# A minibinder against a Schaalia DUF4913 protein

A histidine sits on the helical face of this site, with aliphatic side chains and a tryptophan nearby, charged residues toward one end and an acidic strand at the other. The target is a DUF4913 domain-containing protein from Schaalia, and the binder has 77 residues. Nothing here was measured: the structures are computed, and every effect on binding is a prediction.

Target sequence: MTDAKGGEEETENSLYYPNIDAFVEQYLAPMYDLPKTQNRVWCRQWWRHEGAVIRLHALWLSWEETRVHESPGTMASWILNIADPMMAVLFNPTSGPFIGCSEDRGHESERPHSDGRLPCDPPPTGLFDPRQ

Starting binder: MSRRRRSGKSWREERDEILEAVRAFREQERIVMELLRAGGSLEDFRRLRERLKREYPEQDEGVVDYLEEEVKEYLAQ

Predicted structure:
Amino acid sequence: MTDAKGGEEETENSLYYPNIDAFVEQYLAPMYDLPKTQNRVWCRQWWRHEGAVIRLHALWLSWEETRVHESPGTMASWILNIADPMMAVLFNPTSGPFIGCSEDRGHESERPHSDGRLPCDPPPTGLFDPRQ
Amino acid sequence: MSRRRRSGKSWREERDEILEAVRAFREQERIVMELLRAGGSLEDFRRLRERLKREYPEQDEGVVDYLEEEVKEYLAQ
Repeated sequence: MTDAKGGEEETENSLYYPNIDAFVEQYLAPMYDLPKTQNRVWCRQWWRHEGAVIRLHALWLSWEETRVHESPGTMASWILNIADPMMAVLFNPTSGPFIGCSEDRGHESERPHSDGRLPCDPPPTGLFDPRQ
Repeated sequence: MSRRRRSGKSWREERDEILEAVRAFREQERIVMELLRAGGSLEDFRRLRERLKREYPEQDEGVVDYLEEEVKEYLAQ
């Protein structure tokens, strides 16, 4: 019986990483320490970027859900189908949330602060209301 | 319905709190930078710091400490 921790009932309800920055710094960052031969963008102060934070939060909690299944195939699927595609979005040098920043120079605030949202005009009143 | 929370919080509530904290930090930084661009001093920031602590009472004091370091860095250049 080589379990990791006593009292494992709280494992289904407790987080392995207690907050998002622990997950990013201790799990995610080492996993993507890859050669810089790719044209990718990352920001050392990722927490400044709401588009990155919402995605990293989803990665963190989906990882937490995945790990409790204790199945290598489930974790492999999470890496291949969730983590890698999400990180490709974050690293994208032309469309990702870290455009203007770099891994080497830290956060470079080249944009004015924004509301952090796409501009939207309201639709006509009632257009999307449920019909009777 | 599946389990949705730990310690009384759902994942949606936790997500919203995280995003709200990030938005609060950005707004405070914007206000600080406006002060600095208007020629504000470190003393001006320290008055603003006390206002920010009152406006964001749930916020860890580490946030305003971080902002103070940014102010000092700006004024040193």

The binder lays its first helix across target R48, E50, V53, I54, H57 and W60, while its arginine-rich N-terminal strand lies by target E12, N13 and L15. Each step mutates the best design so far and is compared with it.

## Step 1: I18Q and V22I

Binder I18 rests against target H57, and binder V22 against target V53. With both mutated, the design is predicted to bind worse and is dropped. The complex is too uncertain to read contacts from. A polar amide in a greasy spot or crowding by the extra methyl could be responsible.

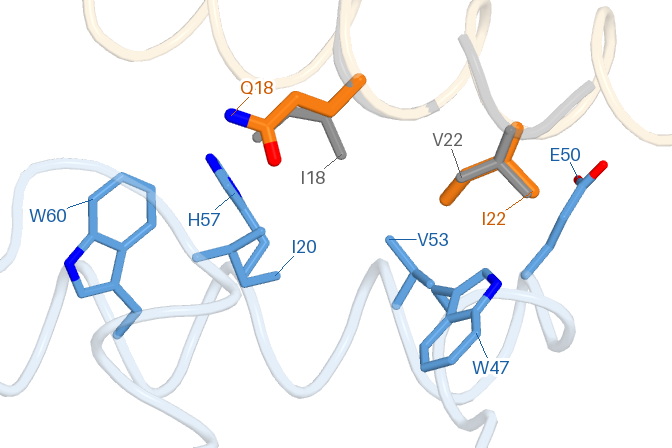
I18Q and V22I laid onto the earlier pose near target V53 and H57, with old side chains gray, new ones orange and target residues blue. Only one of the repeated predictions is pictured each time, with dashes for its possible hydrogen bonds; the description keeps to bonds found in a majority of the models.

## Step 2: E20A and E70K

Binder E20 has no lasting contact with the target, while binder E70 forms a salt bridge with target R48. The modelled interaction is essentially unchanged, and the starting design stays. Neither new residue engages the target. The lost bridge seems dispensable, perhaps because binder E29 also pairs with that arginine.

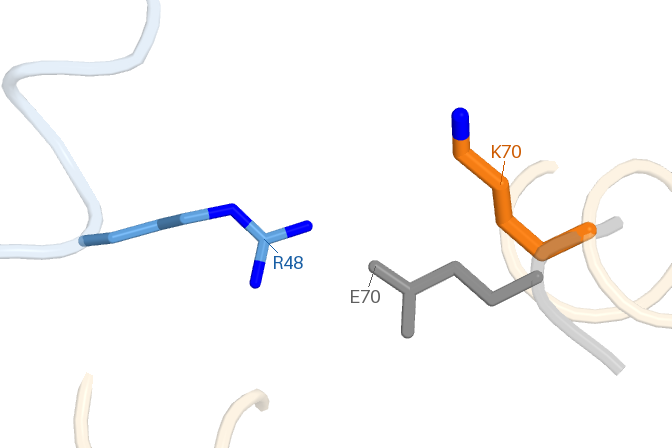
E70K beside target R48.

## Step 3: R6Y and R15L

Binder R6 lies against target N13 and L15, and binder R15 against target H57. This pair makes the modelled interaction stronger and gives a new best design so far.

Y6 now covers target L15 and L61, and the new leucine reaches target I54 as well as H57. The binder repositions, and its R26 gains a salt bridge with target E110. Both mutations put uncharged side chains on nonpolar surface, a plausible benefit, though their shares cannot be separated.

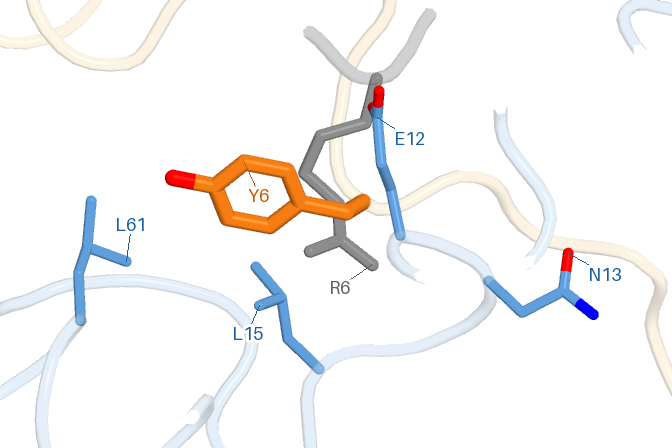
R6Y near target N13, L15 and L61, with the old binder laid onto the new pose.

## Step 4: L15R and F25Y

Binder L15, on target I54 and H57, reverts to arginine, and binder F25, against target R48, gains a hydroxyl. The variant is predicted to bind worse, so it is set aside.

R15 keeps only H57, and Y25 moves to target W47. In the altered pose, binder L19 leaves target E50 and V53, and the bridge to E110 breaks. Reduced cover over I54 may contribute, but so may the tyrosine.

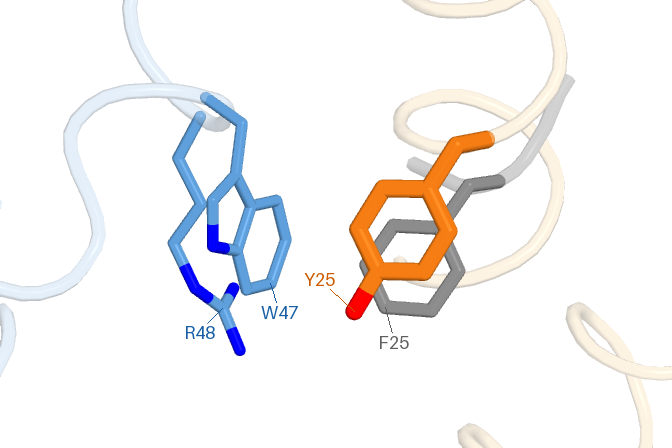
F25Y near target W47 and R48.

## Step 5: R5V and F25W

Binder R5 pairs with target E9, and binder F25 leans on target R48. The modelled interaction gets weaker, and neither mutation is kept. V5 meets target N13 but cannot replace the charge pair, while W25 only grazes target W47 and R48. The binder moves and loses its bridge to E110. The larger ring apparently buys no extra packing.

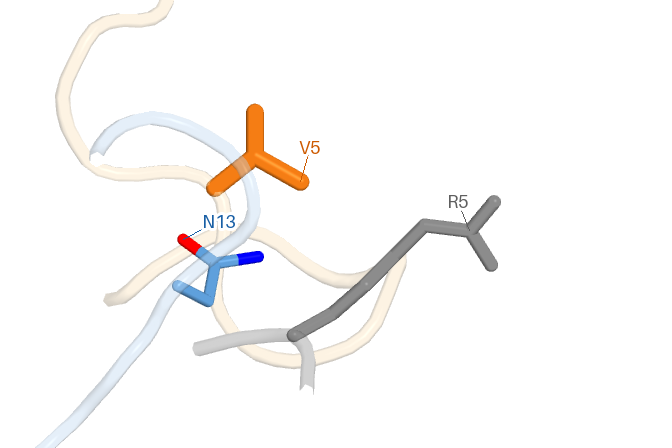
R5V beside target N13, with the old binder laid onto the new pose.

## Step 6: L15E and L19Y

Binder L15 covers target I54 and H57, and binder L19 covers target E50, V53 and I54. Predicted binding is far worse, and the pair is discarded. No reliable arrangement of the complex emerges. Burying a carboxylate or forcing in a large ring could each spoil this largely nonpolar patch.

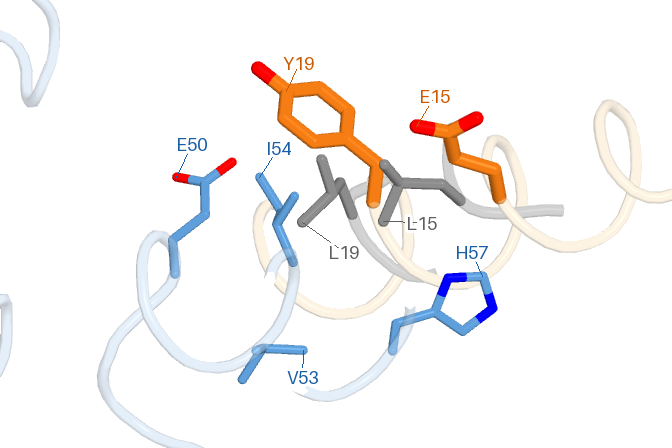
L19Y and L15E near target E50, V53, I54 and H57.

## Step 7: L15Y and R23F

Binder L15, over target I54 and H57, turns aromatic, as does binder R23, which lies along target E50 and forms a salt bridge with it. The modelled interaction gets much weaker, so the step 3 design stays. The binder cannot be placed with confidence. Tyrosine may be too large for the leucine's space, and phenylalanine offers E50 no countercharge.

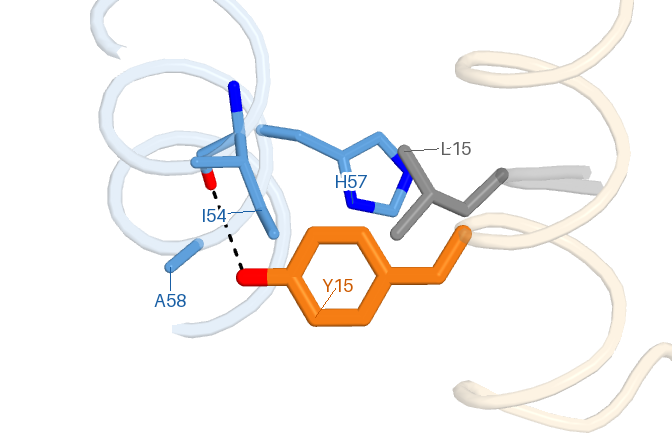
L15Y near target I54, H57 and A58.

## Step 8: R3L and R4L

Binder R3 brushes target K5 and G6, and binder R4 brushes target N13 and S14. The design is predicted to bind about as well as before and is not adopted. With the binder slightly rearranged, L3 finds no regular partner and L4 meets target E65. These arginines seem to contribute little at this stage.

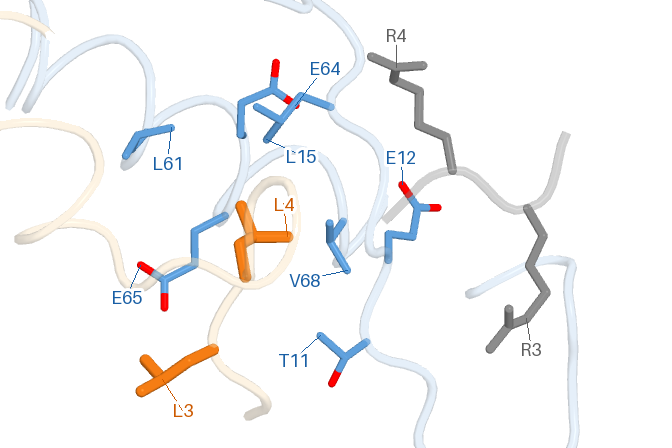
R4L and R3L near target T11, E12, L61 and E65, with the old binder laid onto the new pose.

## Step 9: R3Q

Binder R3, in faint contact with target K5 and G6, is now mutated alone. The modelled interaction holds steady, and arginine stays. Q3 makes a main-chain hydrogen bond with target T11, and in the adjusted pose binder R4 and Y6 reach target E65. These additions bring no net gain, and the charge at position 3 appears optional here.

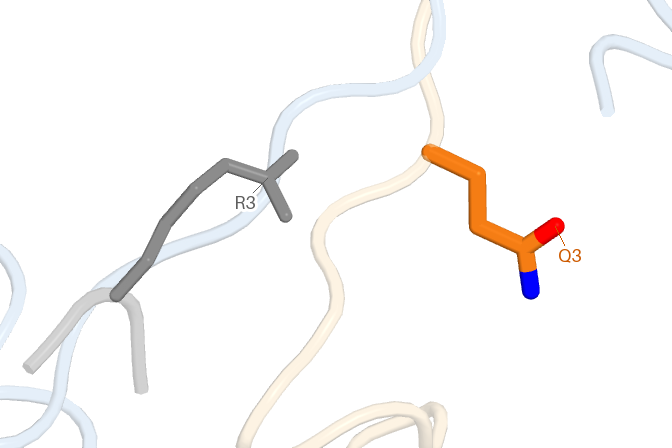
R3Q with the old binder laid onto the new pose and no target residue close enough to draw.

## Step 10: R5D and L19K

Binder R5 bridges to target E9, and binder L19 sits over target E50, V53 and I54. Together the mutations weaken the modelled interaction and are dropped.

D5 has no stable contact, and K19 only skims E50 and I54. Binder R26 loses target E110 and lies near the like-charged target R111. Both an acid facing an acidic strand and a lysine replacing nonpolar packing are plausible costs.

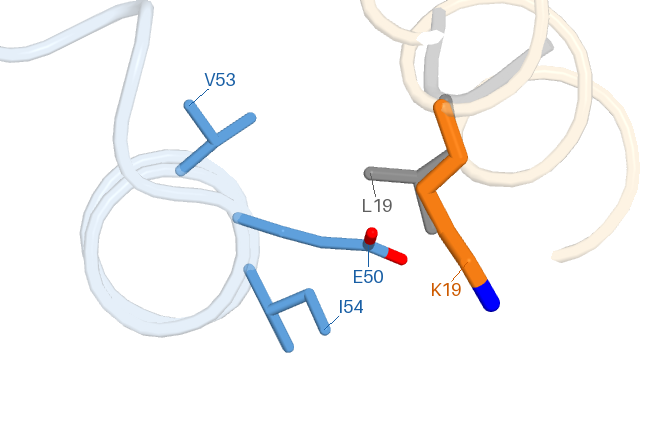
L19K near target E50, V53 and I54.

## Step 11: R4E and L19R

Binder R4 lightly touches target N13 and S14, while binder L19 contacts target E50, V53 and I54. This variant is predicted to bind worse and goes no further.

E4 just reaches target T11. R19 keeps I54 and forms a salt bridge with E50, but binder R23 stops packing there, and binder R26 loses its bridges to E50 and E110 and sits near target R111. The new arginine seems to compete for an acid that already has partners.

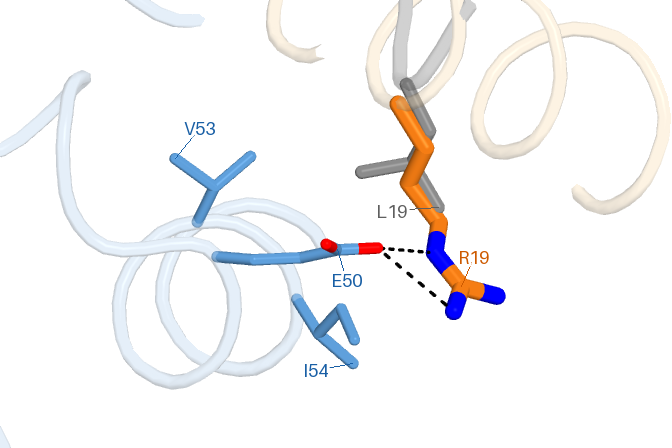
L19R near target E50, V53 and I54.

## Step 12: R5Y and Y6Q

Binder R5 pairs with target E9, and binder Y6 covers target L15 and L61. Predicted binding is about the same, leaving the step 3 design in place. The binder resettles so that Y5 takes over both leucines, while Q6 hydrogen-bonds to target N13 through the backbone. The patch seems to accept a ring from either position.

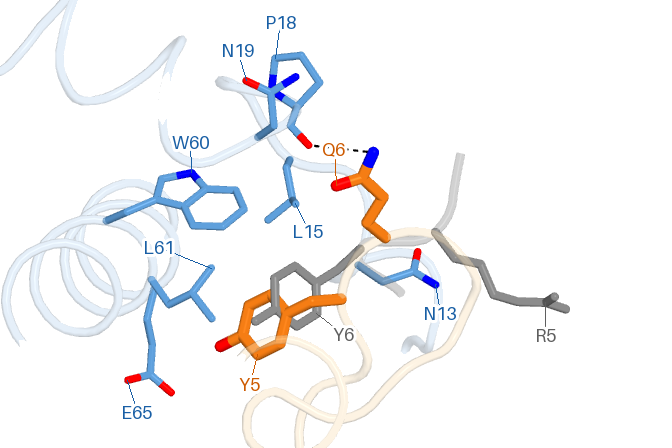
R5Y and Y6Q near target N13, L15 and L61, with the old binder laid onto the new pose.

## Step 13: E14I and E29D

Binder E14 hydrogen-bonds to target H57 and lies against W60, and binder E29 pairs with target R48. The modelled interaction gets stronger, and both mutations are carried forward.

I14 contacts target W60 and L61, and the shorter D29 keeps the salt bridge. As the pose adjusts, binder Y6 trades the target leucines for W60, binder W11 gains a backbone hydrogen bond to H57, and binder I18 reaches target I20. A nonpolar side chain probably suits W60 better than a carboxylate, although D29 may contribute too.

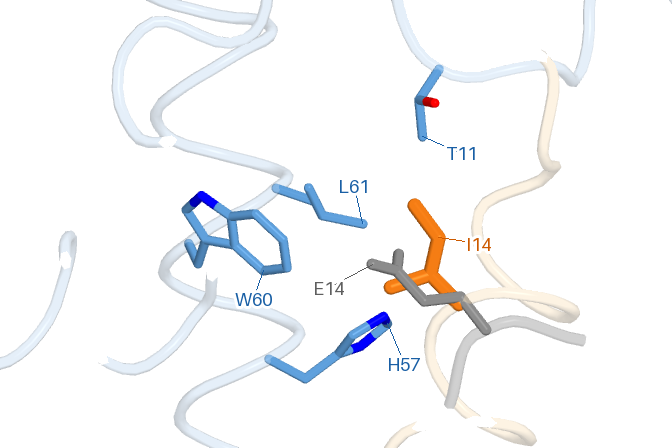
E14I near target H57, W60 and L61.

## Step 14: W11Y

Binder W11 rests against target H57, A58 and L61, with its backbone hydrogen-bonded to H57. With tyrosine there, the design is predicted to bind better and becomes the best design so far.

Y11 keeps the same partners, so the local contacts do not explain the gain. The binder does move: its R3 and R4 gain hydrogen bonds with target T11, while Y6 leaves W60 and I14 leaves L61. The smaller ring may let the strand seat better.

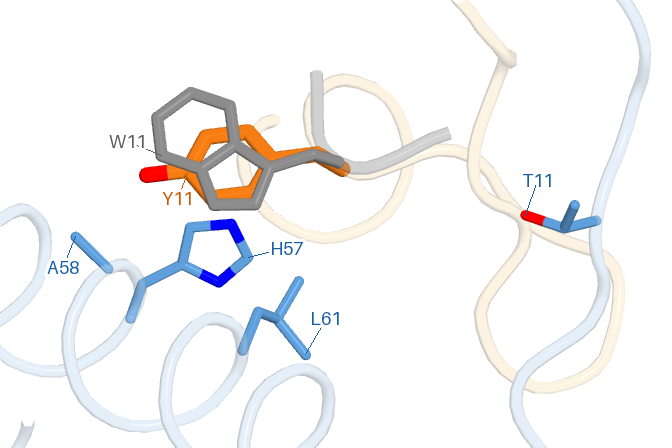
W11Y near target H57, A58 and L61.

## Step 15: I14W and V64H

Binder I14 touches target H57 and W60, whereas binder V64, in the third helix, has no regular target contact. The modelled interaction weakens, and the pair is not kept.

W14 adds target L15 to its partners, and H64 stays out of the interface. However, binder S7 loses hydrogen bonds to the backbone of target N13 and L15, and binder R4 loses its bond to T11. That loosening may be the cost, but either mutation could cause it.

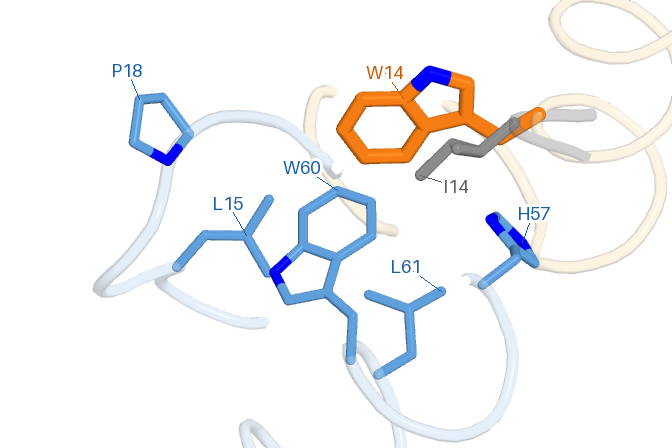
I14W near target L15, H57, W60 and L61.

## Step 16: S7N and I14W

Binder S7, in the loop after the strand, hydrogen-bonds with target E12, N13 and L15, and binder I14 contacts target H57 and W60. This combination is predicted to bind better and becomes the best design so far.

N7 preserves the serine's network, W14 spans target L15, H57, W60 and L61, and binder R4 moves its hydrogen bond from target T11 to N13. Since the same tryptophan appears in step 15, its company matters: N7 may help accommodate it, or H64 may have been the liability.

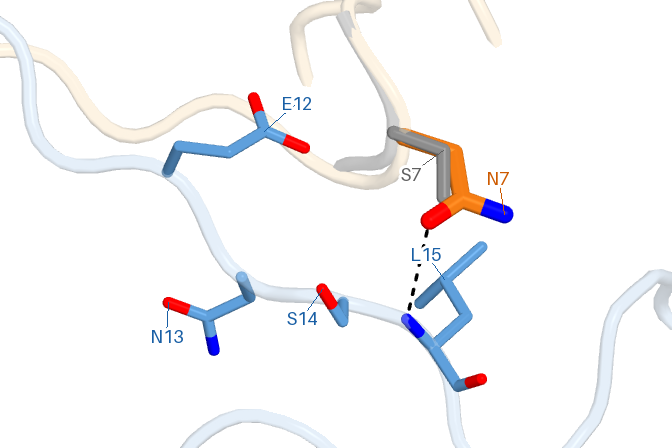
S7N near target E12, N13, S14 and L15.

## Step 17: L15I and F25W

Binder L15 lies on target I54 and H57, and binder F25 on target R48. The modelled interaction gets weaker, so the step 16 design stands. Both new residues keep the same partners, and the contacts offer no explanation. Isoleucine's branching may suit the helix less well, or tryptophan may again fit poorly.

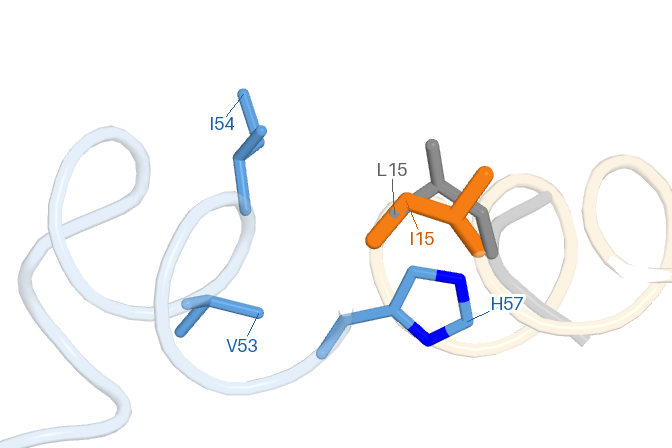
L15I near target V53, I54 and H57.

## What this target wants from a binder

The best design overall comes from step 16. It carries R6Y, S7N, W11Y, E14W, R15L and E29D, has a confidently modelled interface, and is predicted to bind far better than the start.

Final binder: MSRRRYNGKSYREWLDEILEAVRAFREQDRIVMELLRAGGSLEDFRRLRERLKREYPEQDEGVVDYLEEEVKEYLAQ

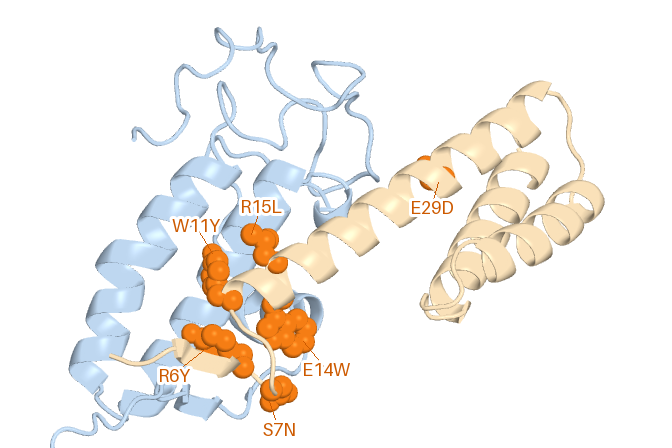
The final complex, with the target pale blue, the binder pale orange and side chains that differ from the start as orange spheres.

The predictions favor uncharged cover around target H57. Binder Y6, Y11 and W14 supply rings for target L15, A58, W60 and L61, while binder L15, I18 and L19 supply aliphatic packing for target I54, H57 and I20. The preference for tyrosine over tryptophan at position 11 is the only gain traced to a single mutation.

Charge belongs at the edges, with binder R23 and R26 on target E50 and an acid at position 29 on target R48. The binder's strand and N7 hold target E9 through L15 largely by hydrogen bonds involving the backbone, and positions 3 to 6 tolerate several substitutions.

The predictions argue against charged or aromatic residues at binder positions 15 and 19, and against enlarging F25. Those mutations were all tested in pairs, so they are cautions rather than isolated effects.